Substitutions in a minibinder against mouse Ephrin-A1

The target is the receptor-binding domain of mouse Ephrin-A1: ADRHIVFWNSSNPKFREEDYTVHVQLNDYLDIICPHYEDDSVADAAMERYTLYMVEHQEYVACQPQSKDQVRWNCNRPSAKHGPEKLSEKFQRFTPFILGKEFKEGHSYYYISKPIYHQESQCLKLKVTVNGKITHNPQAHVNP

The starting minibinder is: QTYREMIPLYAEMIPNFVRQTQADVEAGLLSADEIEERVLDTEILVQTFRLVVELAKEEEAEAQ

Computed backbone of the complex, before any changes:
């Protein structure tokens, strides 16, 4: 299983692309790294803090979650002593855990954020595509 | 189910997962890579528990 990394902050130029997408295989891990500031050069009020949501495609396009049940993590510790906080996801098909998320090959999953205290006009959003298994299906013959 | 009600479920589930991992190691059922994945999986369970606790606190604050 591979580990993938996304830095979740407004200075990451990948978020300025229309379609920032990470491709994973089933059972890969994704680390979403929260903003972190090690020194006092950034005023506390200017530090980025986000609530991260996993949402449906319509909410991803609108950059607007519908419910707090969509919350996946709170990036609200930008000065944490041990280093940046992170949300780690495992893209597994089945989970034995209550409230665990289950992910399917060939499907895409969407993350957005909302700032907690700071002002942010940019919608930070991410598409994660779980790569599908290539099998015999009618569309497989389109590229002969 | 409310987030507060999920707290005891996670508080029981995490130690059970650790105990099962220990049993699987003792039985020789896991490779070194599989042990590392169990550690990562445990980290994810703890992260989820932290989130459940935070959301439960928000529910209590909204009720005041």
């Amino acid at each position: 299983a591979d580990r993938h990394i996304v830095f979740w902050n407004s200075s990451n130029p990948k978020f300025r692309e229309e379609d920032y997408t990470v491709h994973v295989q089933l059972n890969d891990y994704l680390d979403i790294i929260c903003p972190h500031y090690e020194d006092d050069s950034v005023a506390d009020a200017a530090m980025e803090r986000y609530t991260l949501y996993m949402v449906e495609h319509q909410e991803y396009v609108a950059c607007q979650p519908q419910s707090k049940d969509q919350v996946r993590w709170n990036c609200n510790r930008p000065s944490a002593k041990h280093g940046p906080e992170k949300l780690s996801e495992k893209f597994q098909r089945f989970t034995p855990f209550i409230l665990g998320k289950e992910f399917k090959e060939g499907h895409s999953y969407y993350y957005i954020s909302k700032p907690i205290y700071h002002q942010e006009s940019q919608c930070l959003k991410l598409k994660v595509t779980v790569n599908g298994k290539i099998t015999h299906n009618p569309q497989a013959h389109v590229n002969p | 189910q409310t987030y507060r009600e999920m707290i005891p479920l996670y508080a029981e589930m995490i130690p059970n997962f650790v105990r099962q991992t220990q049993a699987d190691v003792e039985a020789g059922l896991l490779s070194a890579d599989e042990i590392e994945e169990r550690v990562l999986d445990t980290e994810i369970l703890v992260q989820t528990f932290r989130l459940v606790v935070e959301l439960a606190k928000e529910e209590e604050a909204e009720a005041q």

Every structure and every effect on binding described here comes from computation, not from experiment.

The first trial, T2S+I14V+V25I+L40I, is expected to leave binding about the same. Only binder position 40 is in steady contact with the target, and isoleucine there lies against the target's Arg3 and Tyr29 as leucine does. Either branched hydrocarbon seems to suit that patch. The starting design remains the parent sequence.

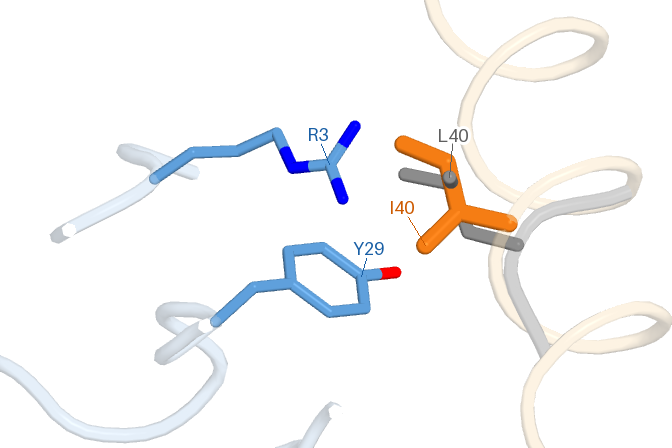
L40I beside the target's Arg3 and Tyr29, with the old side chain gray, the new one orange and target residues blue. These views use one predicted model apiece and draw its polar contacts as dashes; a bond that most other predictions lack is treated as absent in the text.

Q1L+I7V+A32L+L40M is expected to hurt and is dropped. The binder's Met40 still covers target Arg3 and Tyr29, and its Leu1 now reaches target Ile98. Other contacts come and go, including a lost hydrogen bond from binder Tyr3 to target Asp69, but no single substitution can be blamed.

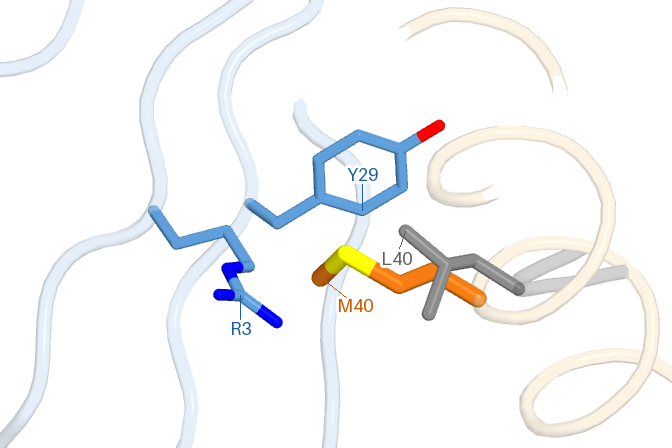
L40M with the target's Arg3 and Tyr29.

The pair A32L+V52A is also expected to hurt, so the parent sequence stands. Binder position 32 is off the interface, and position 52 only grazes target Leu99 with either side chain. This trial shares both A32L and the loss of binder Tyr3's hydrogen bond with the previous one, which casts suspicion on Leu32 without isolating it.

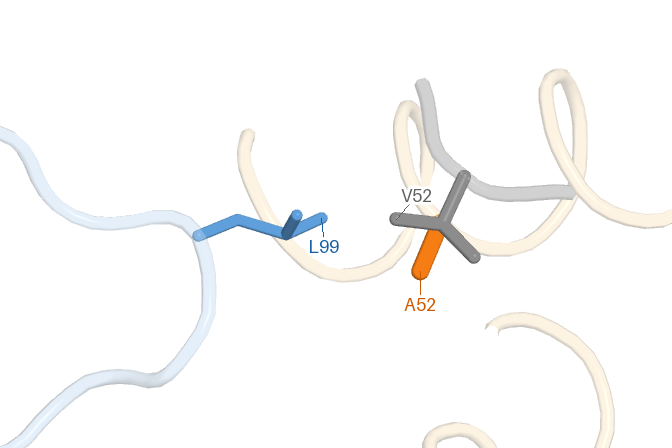
V52A near the target's Leu99.

With L45V+Q47G, little change in binding is expected, and neither is kept. Valine preserves leucine's contact with target Phe97. Glycine gives up Gln47's hydrogen bond to the backbone of target Ser88 and most of its contact with target Trp73. The contacts do not explain why this costs so little.

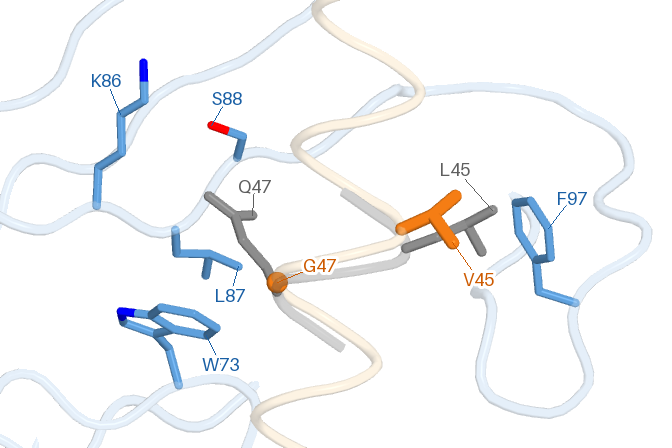
Q47G and L45V with the target's Trp73, Lys86, Leu87, Ser88 and Phe97.

E54N alone is predicted to be neutral and is set aside. The shorter asparagine loses Glu54's hydrogen bond to target Asn74, while binder Arg50 no longer sits close to the similarly charged target Arg77. These changes may offset each other, or the hydrogen bond may simply be worth little.

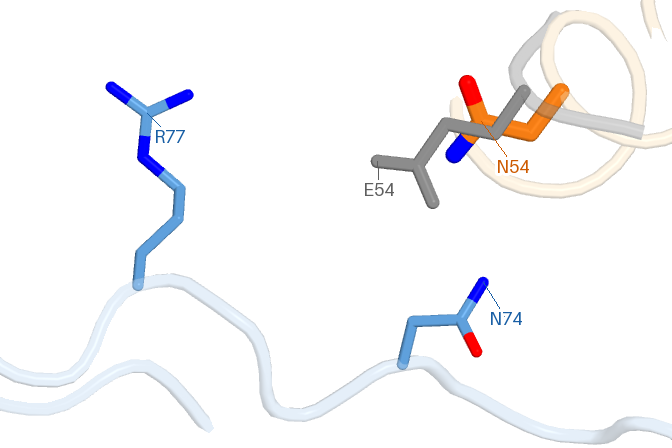
E54N with the target's Asn74 and Arg77.

R50L+E54Q is expected neither to help nor to hurt, leaving the parent sequence as it is. Leucine rests on target Trp73 as arginine does, but removes both a salt bridge to target Glu85 and a likely repulsion from target Arg77, plausibly an even trade. The binder's Gln54 retains the hydrogen bond to target Asn74.

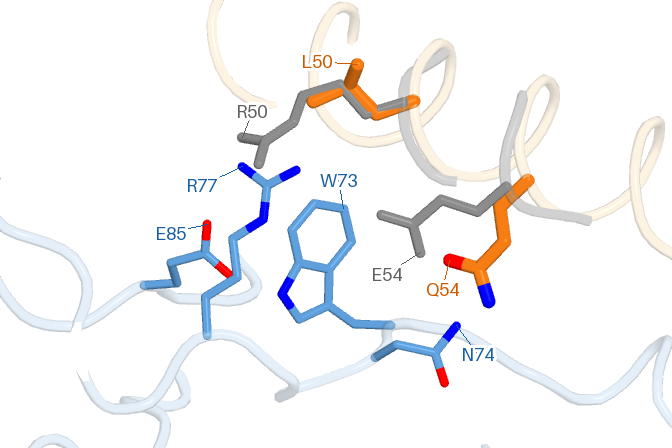
R50L and E54Q with the target's Trp73, Asn74, Arg77 and Glu85.

No real difference is predicted for L45M+E59Q, which is not adopted. Methionine takes over leucine's contact with target Phe97, and binder position 59 makes no lasting contact either way. Together with the earlier valine, this suggests that the aromatic ring accepts hydrophobic partners of several shapes.

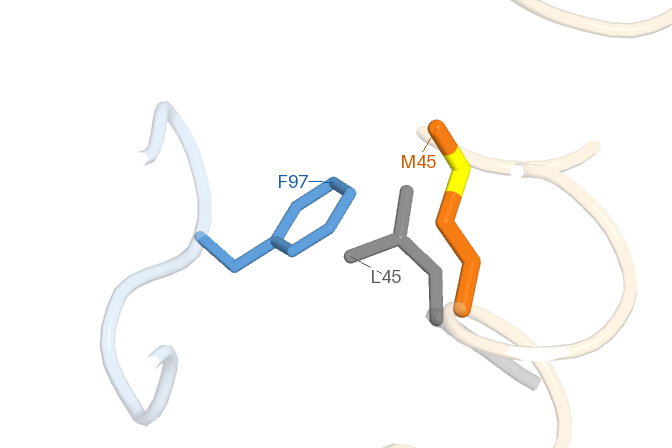
L45M against the target's Phe97.

P8E+A27S+L29N+T48Q is expected to help and becomes the parent sequence. On the binder's second helix, Thr48 has no steady partner, whereas the longer glutamine reaches target Leu99. Binder Tyr10 also settles against target Ile98, and binder Gln47 adds a hydrogen bond to target Ser88, though binder Tyr3 loses its bond to Asp69. Gln48 is the likeliest contributor, being the only new residue touching the target, but it is not tested alone.

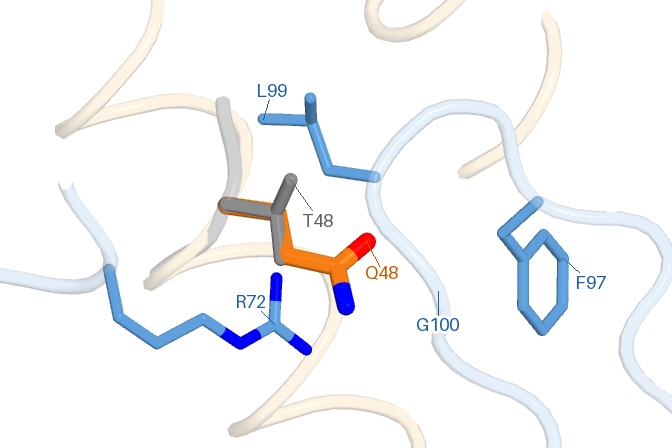
T48Q with the target's Arg72, Phe97, Leu99 and Gly100.

On this new background, I14V+D24E+L40M+Q48D is expected to hurt and is discarded. The binder's Asp48 keeps the contact with target Leu99 and forms a salt bridge with target Arg72. However, binder Gln47 loses part of its hold on target Ser88, and binder Glu43 loses its salt bridge to target Lys86. These losses, or the cost of a charge beside leucine, may outweigh the new ion pair.

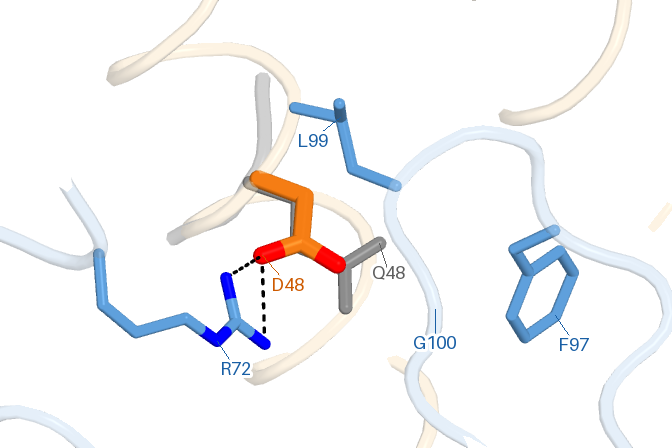
Q48D with the target's Arg72, Phe97, Leu99 and Gly100.

The combination F17T+E43Y+L45D+Q48L is likewise expected to hurt and goes no further. The binder docks differently, without its Phe17 ring on target Phe97 or its Glu43 paired with target Lys86. Its Asp45 now hydrogen bonds to the backbone of target Ile98 and Leu99, and its Leu48 lies on target Pro96 and Phe97. Making two of Phe97's hydrophobic partners polar may be what unsettles the original arrangement.

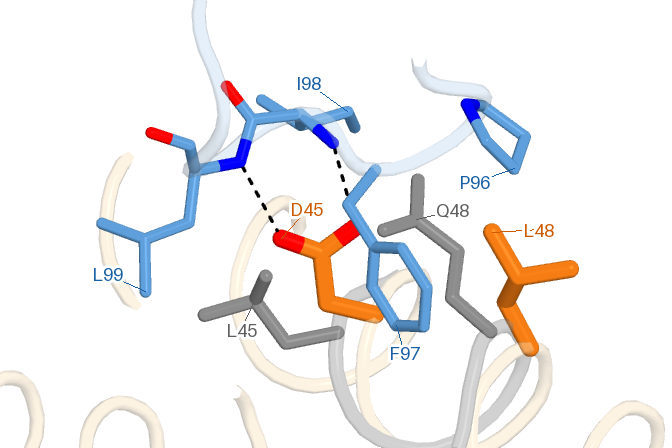
L45D and Q48L with the target's Pro96, Phe97, Ile98 and Leu99, the old binder superimposed on the new pose.

L9D, on the first helix, is expected to help slightly and is carried forward. Aspartate sits against target Ile98 as leucine does and gains no polar partner. The small benefit belongs to this substitution, but the contacts offer no reason for it.

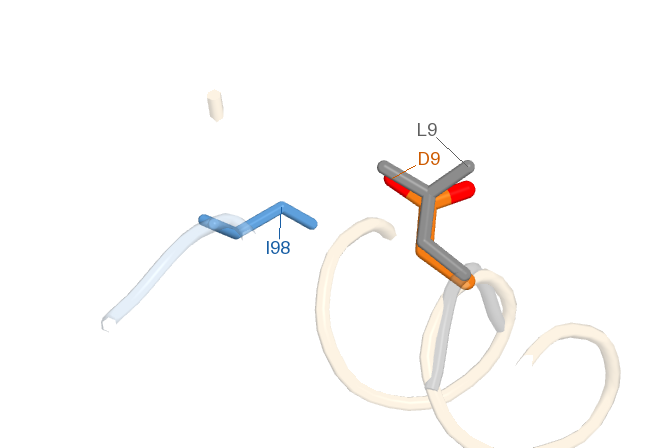
L9D beside the target's Ile98.

F17V+L45W+Q47F+Q48V is expected to hurt greatly and is rejected. No reliable placement of the binder emerges, so only the old contacts can guide us. In the parent sequence, Leu45 meets target Phe97, Gln48 meets target Leu99, and Gln47 lies along target Trp73 and Leu87 while hydrogen bonding to Ser88. Bulky rings at 45 and 47 might crowd this surface, since losing Gln47 to glycine was tolerated earlier.

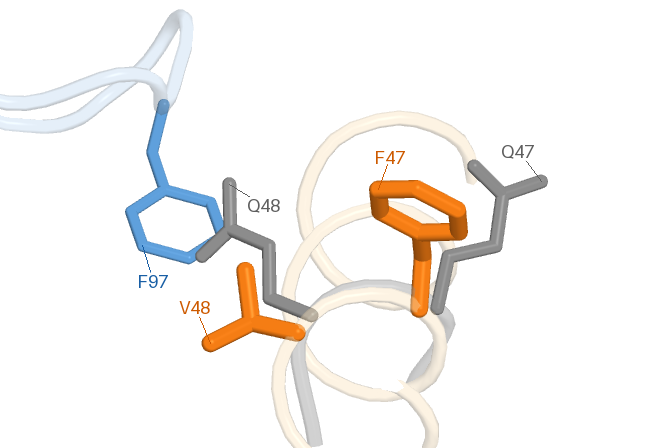
Q47F and Q48V with the target's Phe97, the old binder superimposed on the new pose.

Predicted binding is essentially unchanged by D9M+L40M, so the parent sequence keeps Asp9 and Leu40. Binder Met9 still touches target Ile98, and binder Met40 still covers target Arg3 and Tyr29. Added contacts elsewhere bring no clear benefit. Position 9 thus appears permissive, with no strict need for a negative charge.

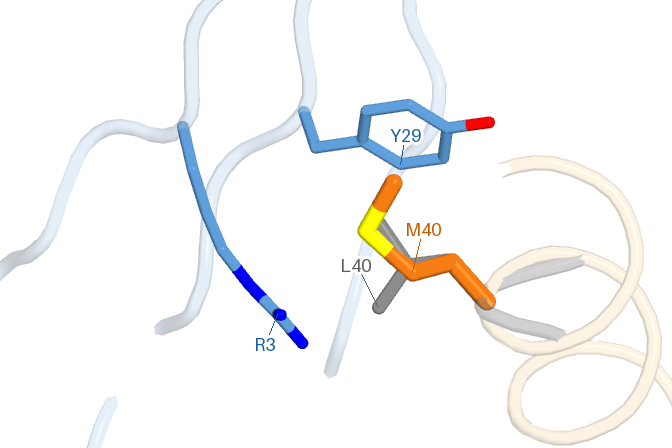
L40M next to the target's Arg3 and Tyr29.

I14V+V39A is expected to help, and both substitutions enter the parent sequence. Neither position touches the target steadily before or after, yet binder Tyr3 regains its hydrogen bond to target Asp69, binder Met13 meets target Ile98, and binder Gln48 extends onto target Phe97. Trimming a side chain on each helix may let the pair seat better. I14V also appeared in a neutral and an unfavorable combination, so credit could lie with V39A, the pairing or the changed background.

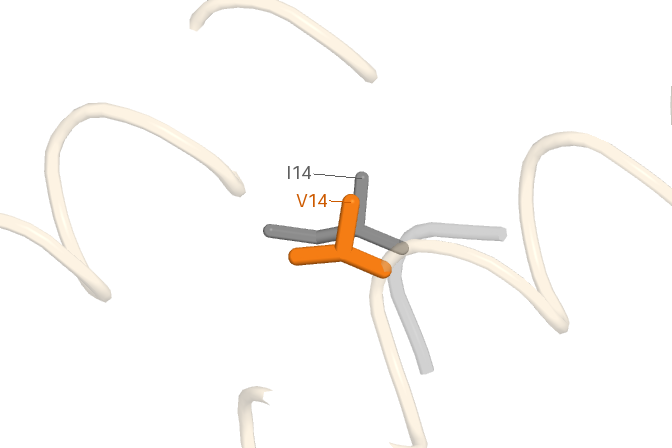
I14V on the binder, with no target residue near enough to draw.

A large loss is expected from D41S+Q48N, which is not retained. The complex can no longer be modelled with confidence. In the parent sequence, Asp41 hydrogen bonds to target Tyr29 and forms a salt bridge with target Lys90, while Gln48 spans target Phe97 and Leu99. Serine lacks the charge and asparagine has less reach, so either or both could hurt.

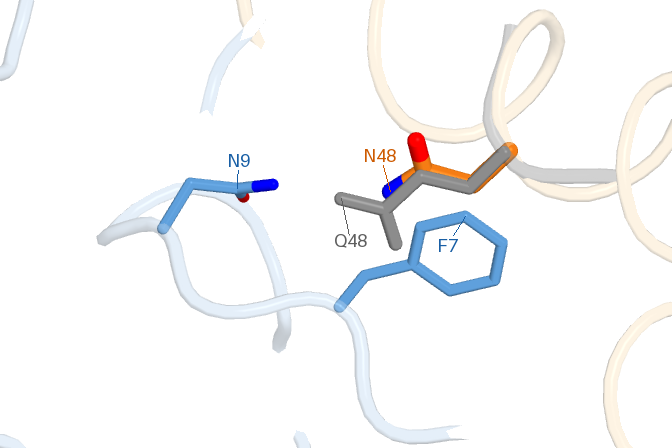
Q48N with the target's Phe7 and Asn9, the old binder superimposed on the new pose.

The best design carries P8E+L9D+I14V+A27S+L29N+V39A+T48Q. Its interface is modelled with confidence, and it is predicted to bind far better than the start. Its sequence is: QTYREMIEDYAEMVPNFVRQTQADVESGNLSADEIEERALDTEILVQQFRLVVELAKEEEAEAQ

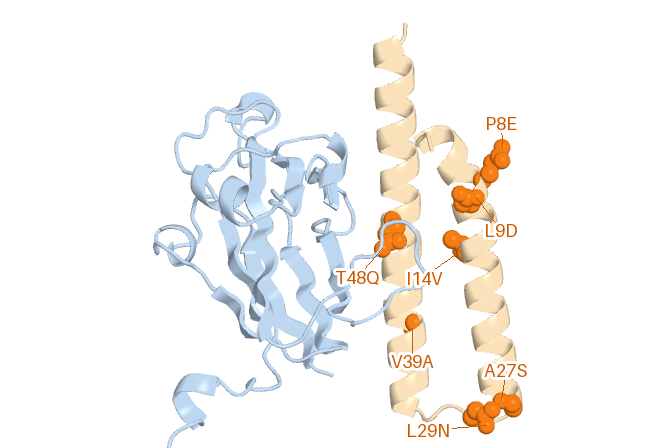
The final complex, with the target pale blue, the binder pale orange and side chains that differ from the start as orange spheres.

The predictions favor a binder that covers the target's hydrophobic Phe97, Ile98 and Leu99 loop from both helices, using Tyr10, Met13 and Phe17 on the first and Leu45, Gln48 and Val52 on the second. Position 45 suits a moderately sized hydrophobic residue, and position 48 fares best with glutamine in the combinations tried. Along the target's strands, they favor leucine or a similar residue at binder position 40 and isoleucine at 44 against target Tyr29, with an acidic residue at 41 facing target Lys90. Binder Gln47, Arg50 and Leu51 cover target Trp73, although 47 and 50 tolerate some change, as do 9 and 54. Smaller side chains at binder positions 14 and 39 are favored together.

The changes to avoid, all judged only in combinations, are leucine at binder position 32, large aromatics at 45 and 47, aspartate at 45 or 48, small replacements for Phe17, and removing Asp41's charge while shortening Gln48.